Side-chain substitutions in a nanobody against Mettl21d

A protein surface that mixes charged and aromatic groups poses a double problem: a binder must cover the nonpolar rings while compensating any charge from which it strips water. The site considered here, on the Mettl21d protein of Neoptera, was such a surface, with carboxylates, arginines and aromatic side chains spread over loops, strands and helices.

Target sequence, possibly a single domain of the protein: MESGIFTRIFEVETREKSLTLYQQQVGDVSCVVWDAALVLAKYLDHLCQVEGFGDKWLEEKKVLELGAGTGCVGMTAACLGAHVVMTDLESTMPILRKNISMNEEQWRDSGTARAEVLDWESNLDLDFSPDIVLLADCVYYQKSIHPLLNTLEHLCRSSPTTLAILCQEERDTPGQIPVWKEFLVNLMSKFHLEYIPLEKQHPRYSCEDIHLIHLKPLDP

Starting nanobody (VHH) sequence: EVQLVESGGGLVQPGGSLRLSCAASGFTFRSYALSWVRQAPGKGLEWVATIRSFLGTTDYVDSVKGRFTISRDNAKKSLYLQMNSLRAEDTAVYYCAADLLPHGDYDSDDYYRGQGTLVTVSS

Backbone model:
């Protein structure tokens, strides 16, 4: 076994598919699946059973994931029939691309998935018009708030029907409280927020401290 | 001031059991992912197990799966490691660690580690 690499199984319940999620922990450094990614991924699958969404709600949708990490959320969307672009920084690509490669057969007959580098602070050309934007646990550093908001706004204004689904653990530490509050204030100035109550989420993969929020941009 | 204080180490024979504890103070315990890491004599740090903050999901290094169990008690601000079927290669200083960062691209400024407790597995 290569040092620091370990796996966990993640079930896409409505499709009876299993993802093997490769994770890395080397000493004090990690790239692992965190709670918000599990909540969001389970939520996408759960919506297949919700009236108004339905079993095929993600089929043929163009999905872009911000801050994909190990790819849990994006690969789930691919298993549900979406065409997914998972994005993160260059340093994340080895583990992300490994996960995509090792799990490809789970979505081969239903969706697609690929990884692309996207740095929110770079002036990248985002010539991409997604139907759905996904982000889990992307709000952490104060300096990233405005680059993330600009990226979100650009993507969500690419089509009037684009929906963003944000999943964020609200960490109640002194360092994180002001970051989340500042992000929310700025987010509310640009987007209509629909908080998803626990009873509409996955019955086991949900928690009061982890928010699921649907975002639509406010009118200009 | 942040403190993580490990206890429960000692000398034990192969096949034996120990339960390690870590008492935490000075930070918002429930918001941190908690880990045990260990350092065998003359070796680097090796990650052993992690328990996540809210969902409480766990992961273990392969060499301890089925023998070790990580758990936490947020009310007591305590982390535990139940170690069963101990082997000589489990001999190490065991450290409690707390990590707020969601993935590996972040600065580790919100990472804390205790002073450790020695576990010796010997005949």
């Amino acid at each position: 076994m290569e040092s620091g690499i370990f796996t966990r199984i993640f079930e896409v319940e409505t499709r009876e598919k299993s993802l093997t999620l490769y994770q890395q922990q080397v000493g004090d450094v990690s790239c692992v699946v965190w709670d918000a990614a599990l909540v969001l991924a389970k939520y996408l699958d759960h919506l297949c059973q919700v009236e108004g969404f339905g079993d095929k709600w993600l089929e043929e949708k163009k999905v872009l994931e911000l801050g994909a990490g190990t790819g849990c959320v994006g690969m789930t969307a691919a298993c549900l029939g979406a065409h997914v672009v998972m994005t993160d920084l260059e340093s994340t690509m080895p583990i992300l691309r490994k996960n995509i490669s090792m799990n490809e057969e789970q979505w081969r007959d239903s969706g697609t998935a690929r990884a692309e580098v996207l740095d929110w602070e770079s002036n990248l050309d985002l010539d991409f018009s997604p139907d759905i934007v996904l982000l889990a646990d992307c709000v952490y550093y104060q300096k990233s708030i405005h680059p993330l908001l600009n990226t979100l706004e650009h993507l969500c204004r690419s089509s009037p029907t684009t929906l963003a689904i944000l999943c964020q653990e609200e960490r109640d530490t002194p360092g994180q409280i002001p970051v989340w509050k500042e992000f929310l204030v700025n987010l509310m100035s640009k987007f209509h927020l629909e908080y998803i109550p626990l009873e509409k989420q996955h019955p086991r993969y949900s928690c009061e401290d982890i928010h699921l929020i649907h975002l639509k941009p406010l009118d200009p | 001031e942040v403190q993580l204080v490990e206890s429960g180490g000692g000398l034990v024979q192969p096949g034996g059991s120990l339960r390690l504890s870590c008492a935490a103070s000075g930070f918002t315990f429930r918001s941190y992912a908690l880990s045990w890491v260990r350092q065998a004599p003359g070796k680097g740090l090796e990650w052993v197990a992690t328990i996540r903050s809210f969902l409480g999901t766990t992961d273990y290094v392969d060499s301890v799966k089925g023998r070790f169990t990580i758990s936490r008690d947020n009310a007591k601000k305590s982390l535990y490691l139940q170690m069963n079927s101990l082997r000589a290669e489990d001999t190490a200083v065991y450290y409690c660690a707390a990590d707020l960062l969601p993935h590996g691209d972040y600065d580790s400024d919100d990472y804390y580690r205790g002073q450790g407790t020695l576990v010796t597995v010997s005949s």

All structures were predicted, and every effect on binding was judged by a computed interface score rather than by experiment. Residues were numbered sequentially along each chain, not by an antibody convention. Each step made one substitution in the best design so far and was compared with that design.

Step 1. F54R, in the binder's second complementarity-determining region (CDR2), was far superior by the score and was carried forward. Phe54 had rested against the target's Glu169, Cys207 and Asp209, placing an uncharged ring beside two carboxylates. Arg54 kept these neighbours and a backbone hydrogen bond to target Asp35. It added salt bridges to Glu169 and Asp209, a hydrogen bond to the backbone of target Glu170, and packing against target Asp35 and Ile210. Matching a positive charge to this acidic patch probably accounted for the gain.

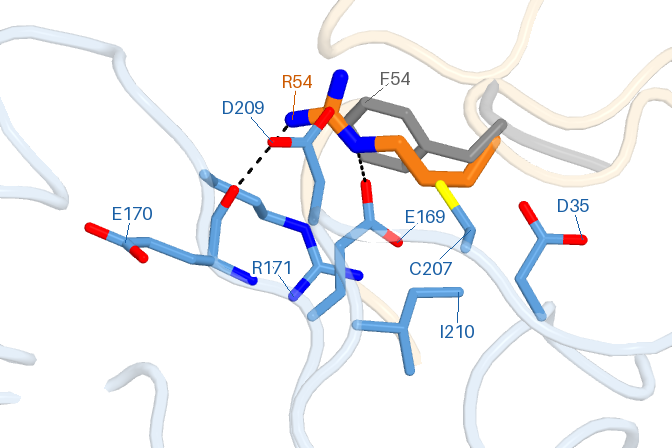
F54R, with the old side chain in gray, the new one in orange, and target residues including Glu169, Glu170 and Asp209 in blue. Dashes in these pictures mark polar contacts in a single prediction; the description keeps to bonds found in a majority of the models.

Step 2. Y32G, in CDR1, was expected to hurt binding and was set aside. Tyr32 had only grazed target Thr173, and Gly32 scarcely reached target Trp34. Although new contacts appeared elsewhere, binder Ser31 lost its hydrogen bond to target Asp172, and binder Leu100 lost its packing on target Arg171. The tyrosine may have supported the surrounding loops in a way that flexible glycine could not.

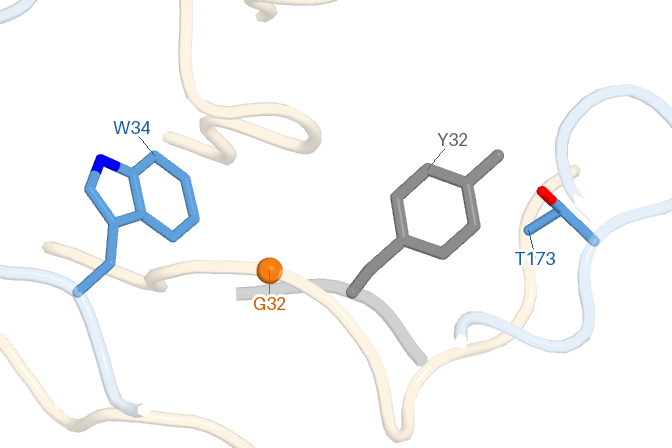
Y32G, shown with target Trp34 and Thr173.

Step 3. With S53Y, in CDR2, the design scored far worse, so serine stayed. Ser53 had formed a hydrogen bond to target Glu169, whereas Tyr53 found no stable partner, and the adjacent Arg54 lost its backbone hydrogen bond to target Asp35. The ring was probably too large to place its hydroxyl where serine's had been.

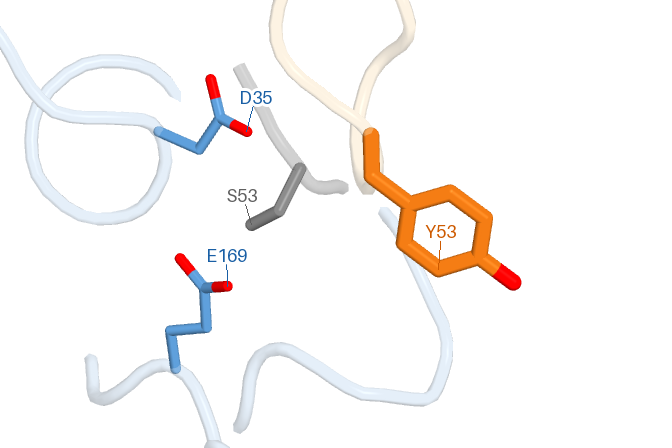
S53Y, shown with target Asp35 and Glu169.

Step 4. L101I, in CDR3, was inferior by the score and was not kept. Both isomers lay against the target's Tyr140 and Tyr141. The only loss was a contact between binder Thr57 and target Leu38 that had appeared in step 1, so the contacts offered no clear explanation.

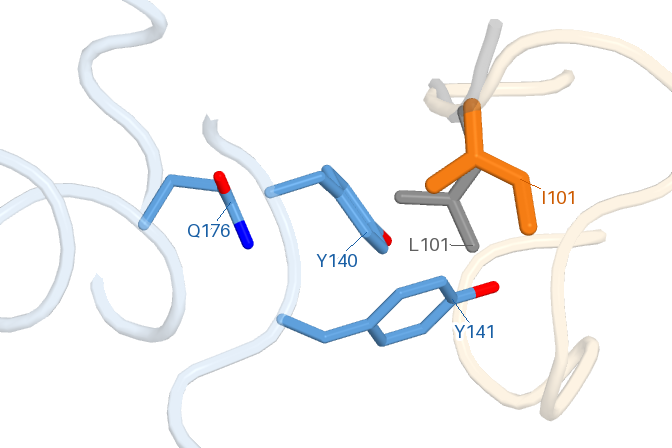
L101I beside target Tyr140, Tyr141 and Gln176.

Step 5. The CDR2 substitution L55I was expected to hurt, and leucine was retained. Leu55 had packed against the target's Asp35, Leu38, Val39 and Tyr205. Ile55 exchanged Leu38 for target Ile210, and binder Arg54 ceased to pack on Asp35. Moving the branch closer to the backbone may have spoiled the fit against the target's helix.

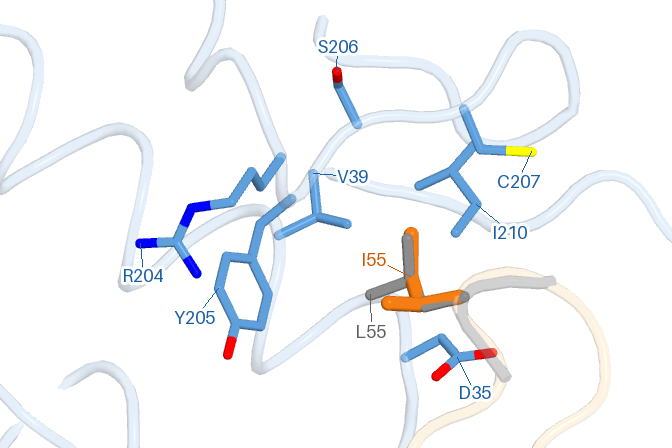
L55I among target residues including Asp35, Val39, Tyr205 and Ile210.

Step 6. D59Y, also in CDR2, ranked far below the best design so far and was discarded. Asp59 had lain against the target's Phe6 and Arg8 and formed a salt bridge with the arginine. The tyrosine variant could not be placed on the target with confidence, so its contacts were unknown. Either lost charge or added bulk could have been responsible.

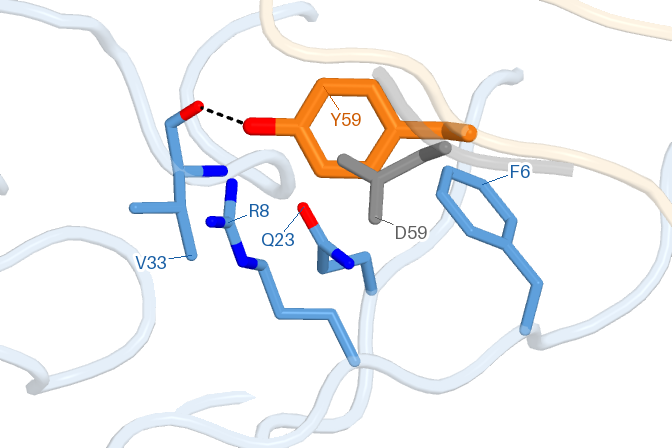
D59Y, shown with target Phe6, Arg8, Gln23 and Val33.

Step 7. R54Y was expected to hurt greatly, and arginine remained in CDR2. Tyr54 made much the same contacts as the original phenylalanine, giving up the salt bridges to target Glu169 and Asp209 and the hydrogen bond to the backbone of target Glu170. With both aromatic residues far behind arginine, a hydroxyl appeared to be no substitute for positive charge here.

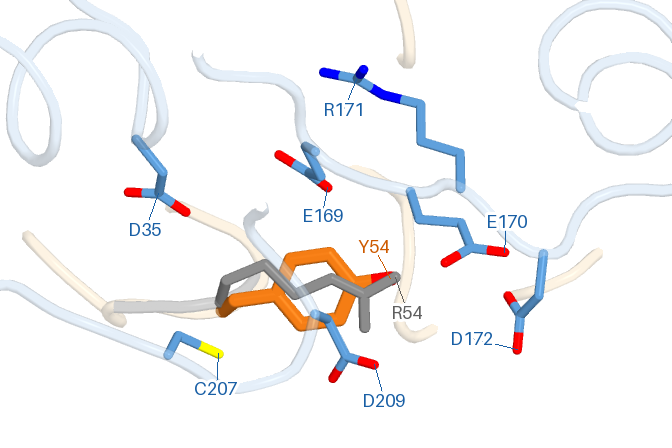
R54Y among target residues including Glu169, Cys207 and Asp209.

Step 8. D59N, in CDR2, was far inferior by the score and was dropped. As with tyrosine, the prediction gave no reliable binding arrangement. Because asparagine is nearly the size of aspartate but neutral, bulk could not explain both results. Loss of the charge that paired with target Arg8 was the likelier common cause.

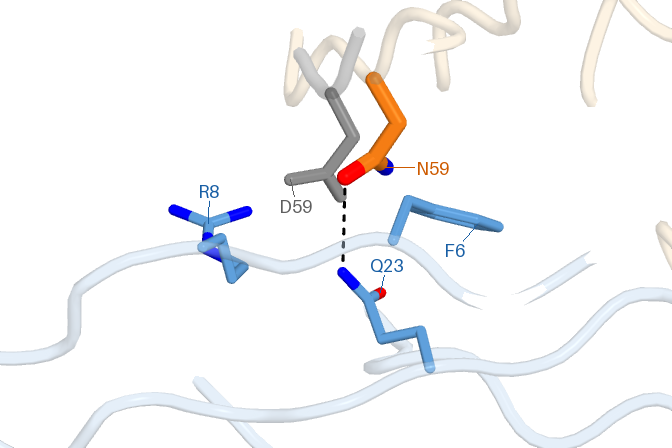
D59N, shown with target Phe6, Arg8 and Gln23.

Step 9. D99Q, in CDR3, was expected to help and joined F54R in the best design so far. Asp99 had packed against target Trp34. Gln99 did so too and also reached target Val29, while binder Leu101 gained a contact with target Arg171. The benefit could have come from the longer reach, or from removing a carboxylate beside an aromatic ring on a largely acidic surface. Binder Thr57 again parted from target Leu38, which suggested that this contact mattered little.

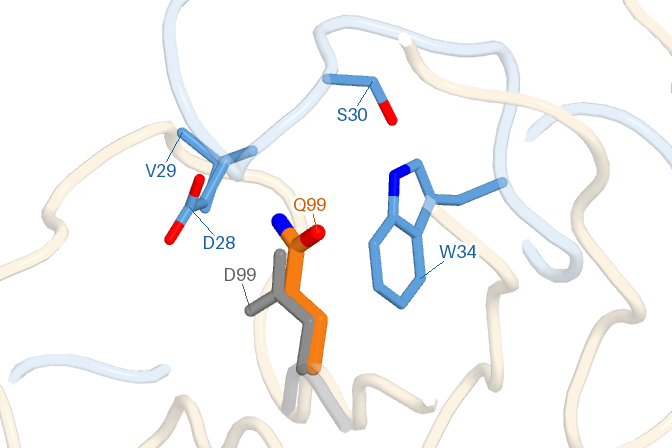
D99Q beside target Asp28, Val29, Ser30 and Trp34.

Step 10. S31Y, in CDR1, left the score about the same and was not adopted. The hydrogen bond from Ser31 to target Asp172 gave way to ring packing along target Glu170, Arg171 and Asp172. Binder Ser53 switched its hydrogen bonding from target Glu169 to Asp35, while binder Arg54 lost packing on Glu169 and came near the like charge of Arg171. Gains and losses apparently cancelled.

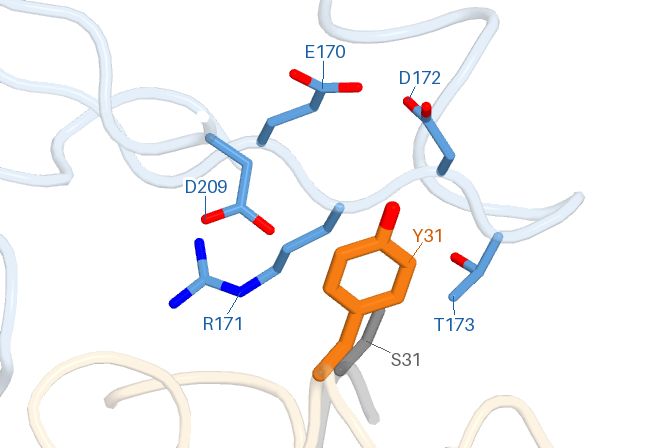
S31Y beside target residues including Glu170, Arg171 and Asp172.

Step 11. R52S, in CDR2, was superior by the score and was kept alongside F54R and D99Q. Arg52 had packed on target Asp35 and donated a hydrogen bond to the backbone of target Val33, but it had also stood close to the positively charged target Arg8. Ser52 instead formed a hydrogen bond to Asp35. Relief of the repulsion, together with this bond, probably outweighed the contacts surrendered.

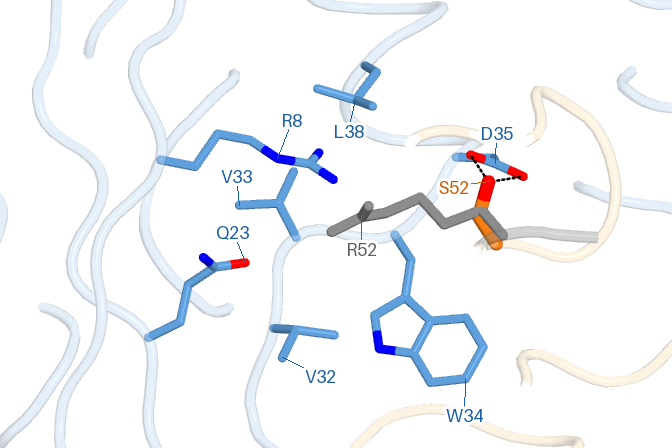
R52S among target residues including Arg8, Val33 and Asp35.

Step 12. The CDR1 substitution T28N made no appreciable difference to predicted binding, so threonine stayed. Thr28 had leaned on target Asp172, whereas Asn28 formed hydrogen bonds to both its side chain and its backbone. These bonds may have done little more than replace those that the same groups made with water.

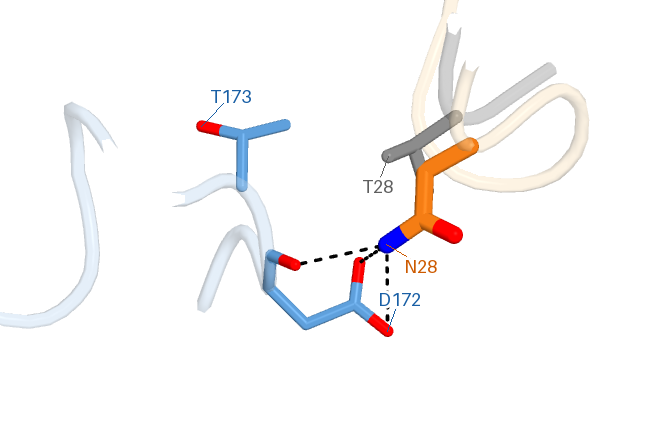
T28N, shown with target Asp172 and Thr173.

Step 13. Q99K, in CDR3, scored about level with the best design so far and was not carried forward. In that design, Gln99 packed on target Trp34 and formed a hydrogen bond to target Ser30. Lys99 only brushed target Val29 and Trp34, although binder Tyr32 gained packing on target Thr173 and binder Tyr111 gained a hydrogen bond to target Asp28. Either these additions compensated, or glutamine's own contacts had contributed little.

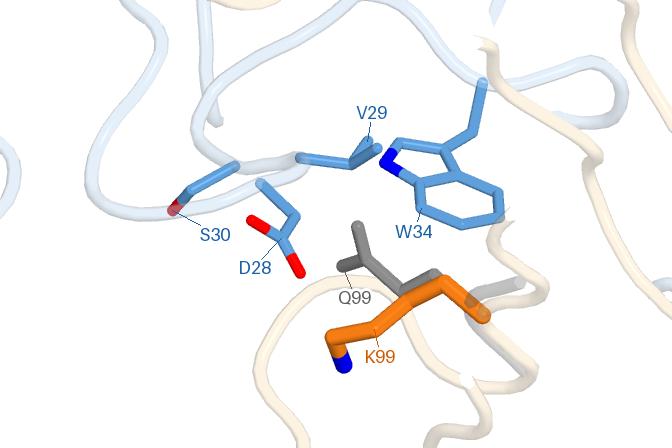
Q99K, shown with target Asp28, Val29, Ser30 and Trp34.

Step 14. L100D, in CDR3, was expected to hurt and was rejected. Leu100 had packed against the target's Arg171 and Thr173. Asp100 preserved a backbone hydrogen bond to Arg171 and added a hydrogen bond to Thr173, but it no longer packed on the arginine. Binder Ala33 and Gln99 also lost their packing on target Trp34. The new polar bond seemingly could not repay the lost nonpolar contact and the cost of desolvating a carboxylate.

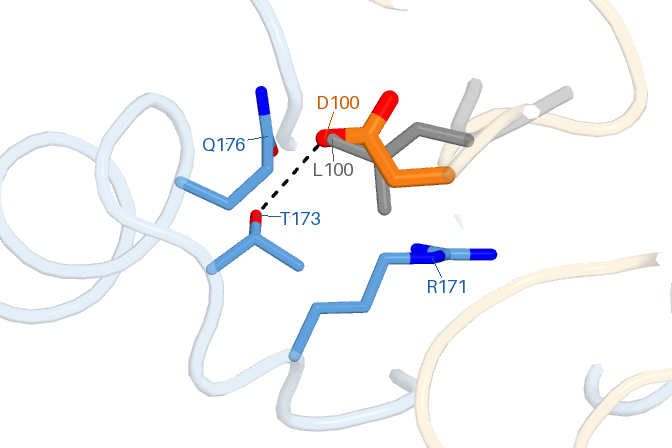
L100D beside target Arg171, Thr173 and Gln176.

Step 15. Q99L, in CDR3, was essentially neutral by the score, and glutamine was retained. Leu99 still packed on target Trp34 but lacked the hydrogen bond to target Ser30, while the binder's framework residue Trp47 gained one to target Gln25. Since glutamine, lysine and leucine scored alike, the gain in step 9 was best attributed to the removal of aspartate.

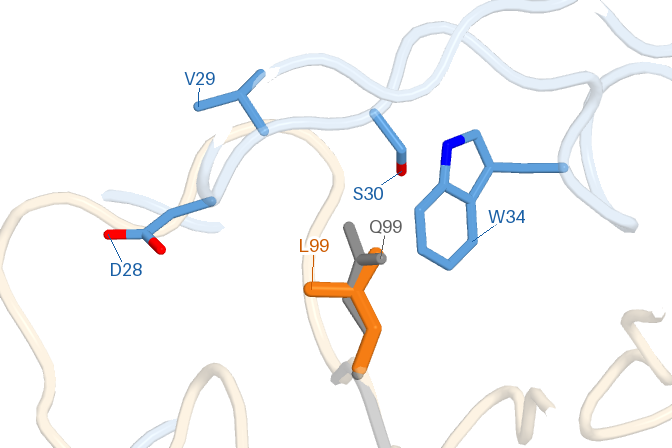
Q99L, shown with target Asp28, Val29, Ser30 and Trp34.

The best design of the series combined R52S, F54R and D99Q. It was far superior to the starting nanobody by the score, and its interface was predicted with confidence.

Final nanobody sequence: EVQLVESGGGLVQPGGSLRLSCAASGFTFRSYALSWVRQAPGKGLEWVATISSRLGTTDYVDSVKGRFTISRDNAKKSLYLQMNSLRAEDTAVYYCAAQLLPHGDYDSDDYYRGQGTLVTVSS

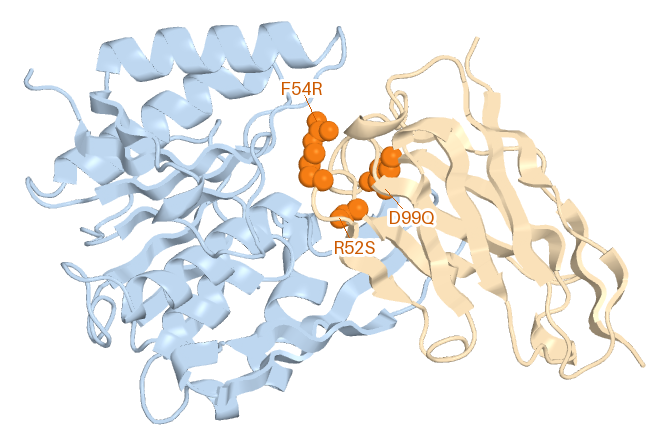
The whole final complex, with the target in pale blue, the binder in pale orange, and the side chains that differ from the start as orange spheres.

Taken together, the predictions favored a binder whose charges matched their immediate surroundings, above all in CDR2. They favored arginine at binder position 54, facing target Glu169 and Asp209, and aspartate at position 59, facing target Arg8. At position 52, also near Arg8, neutral serine was preferred to arginine, so positive charge was no general answer to an acidic site. The same loop did best with a small hydrogen-bonding serine at 53 and with leucine at 55 against target Leu38 and Val39.

In CDR3, the predictions favored leucines at 100 and 101, against target Arg171, Thr173 and Tyr140, and accepted glutamine, lysine or leucine at 99, beside target Trp34. CDR1 tolerated the alternatives tried at 28 and 31. Other contacts in the final model, including the salt bridges from binder Arg30 to target Asp172 and Asp209 and the packing of binder Pro102 on target Trp34 and Tyr140, went untested. The binder residues to avoid, by the score, were tyrosine at 53, aromatic rings at 54, uncharged replacements at 59, aspartate at 99 or 100, glycine at 32, and isoleucine in place of leucine at 55 or 101.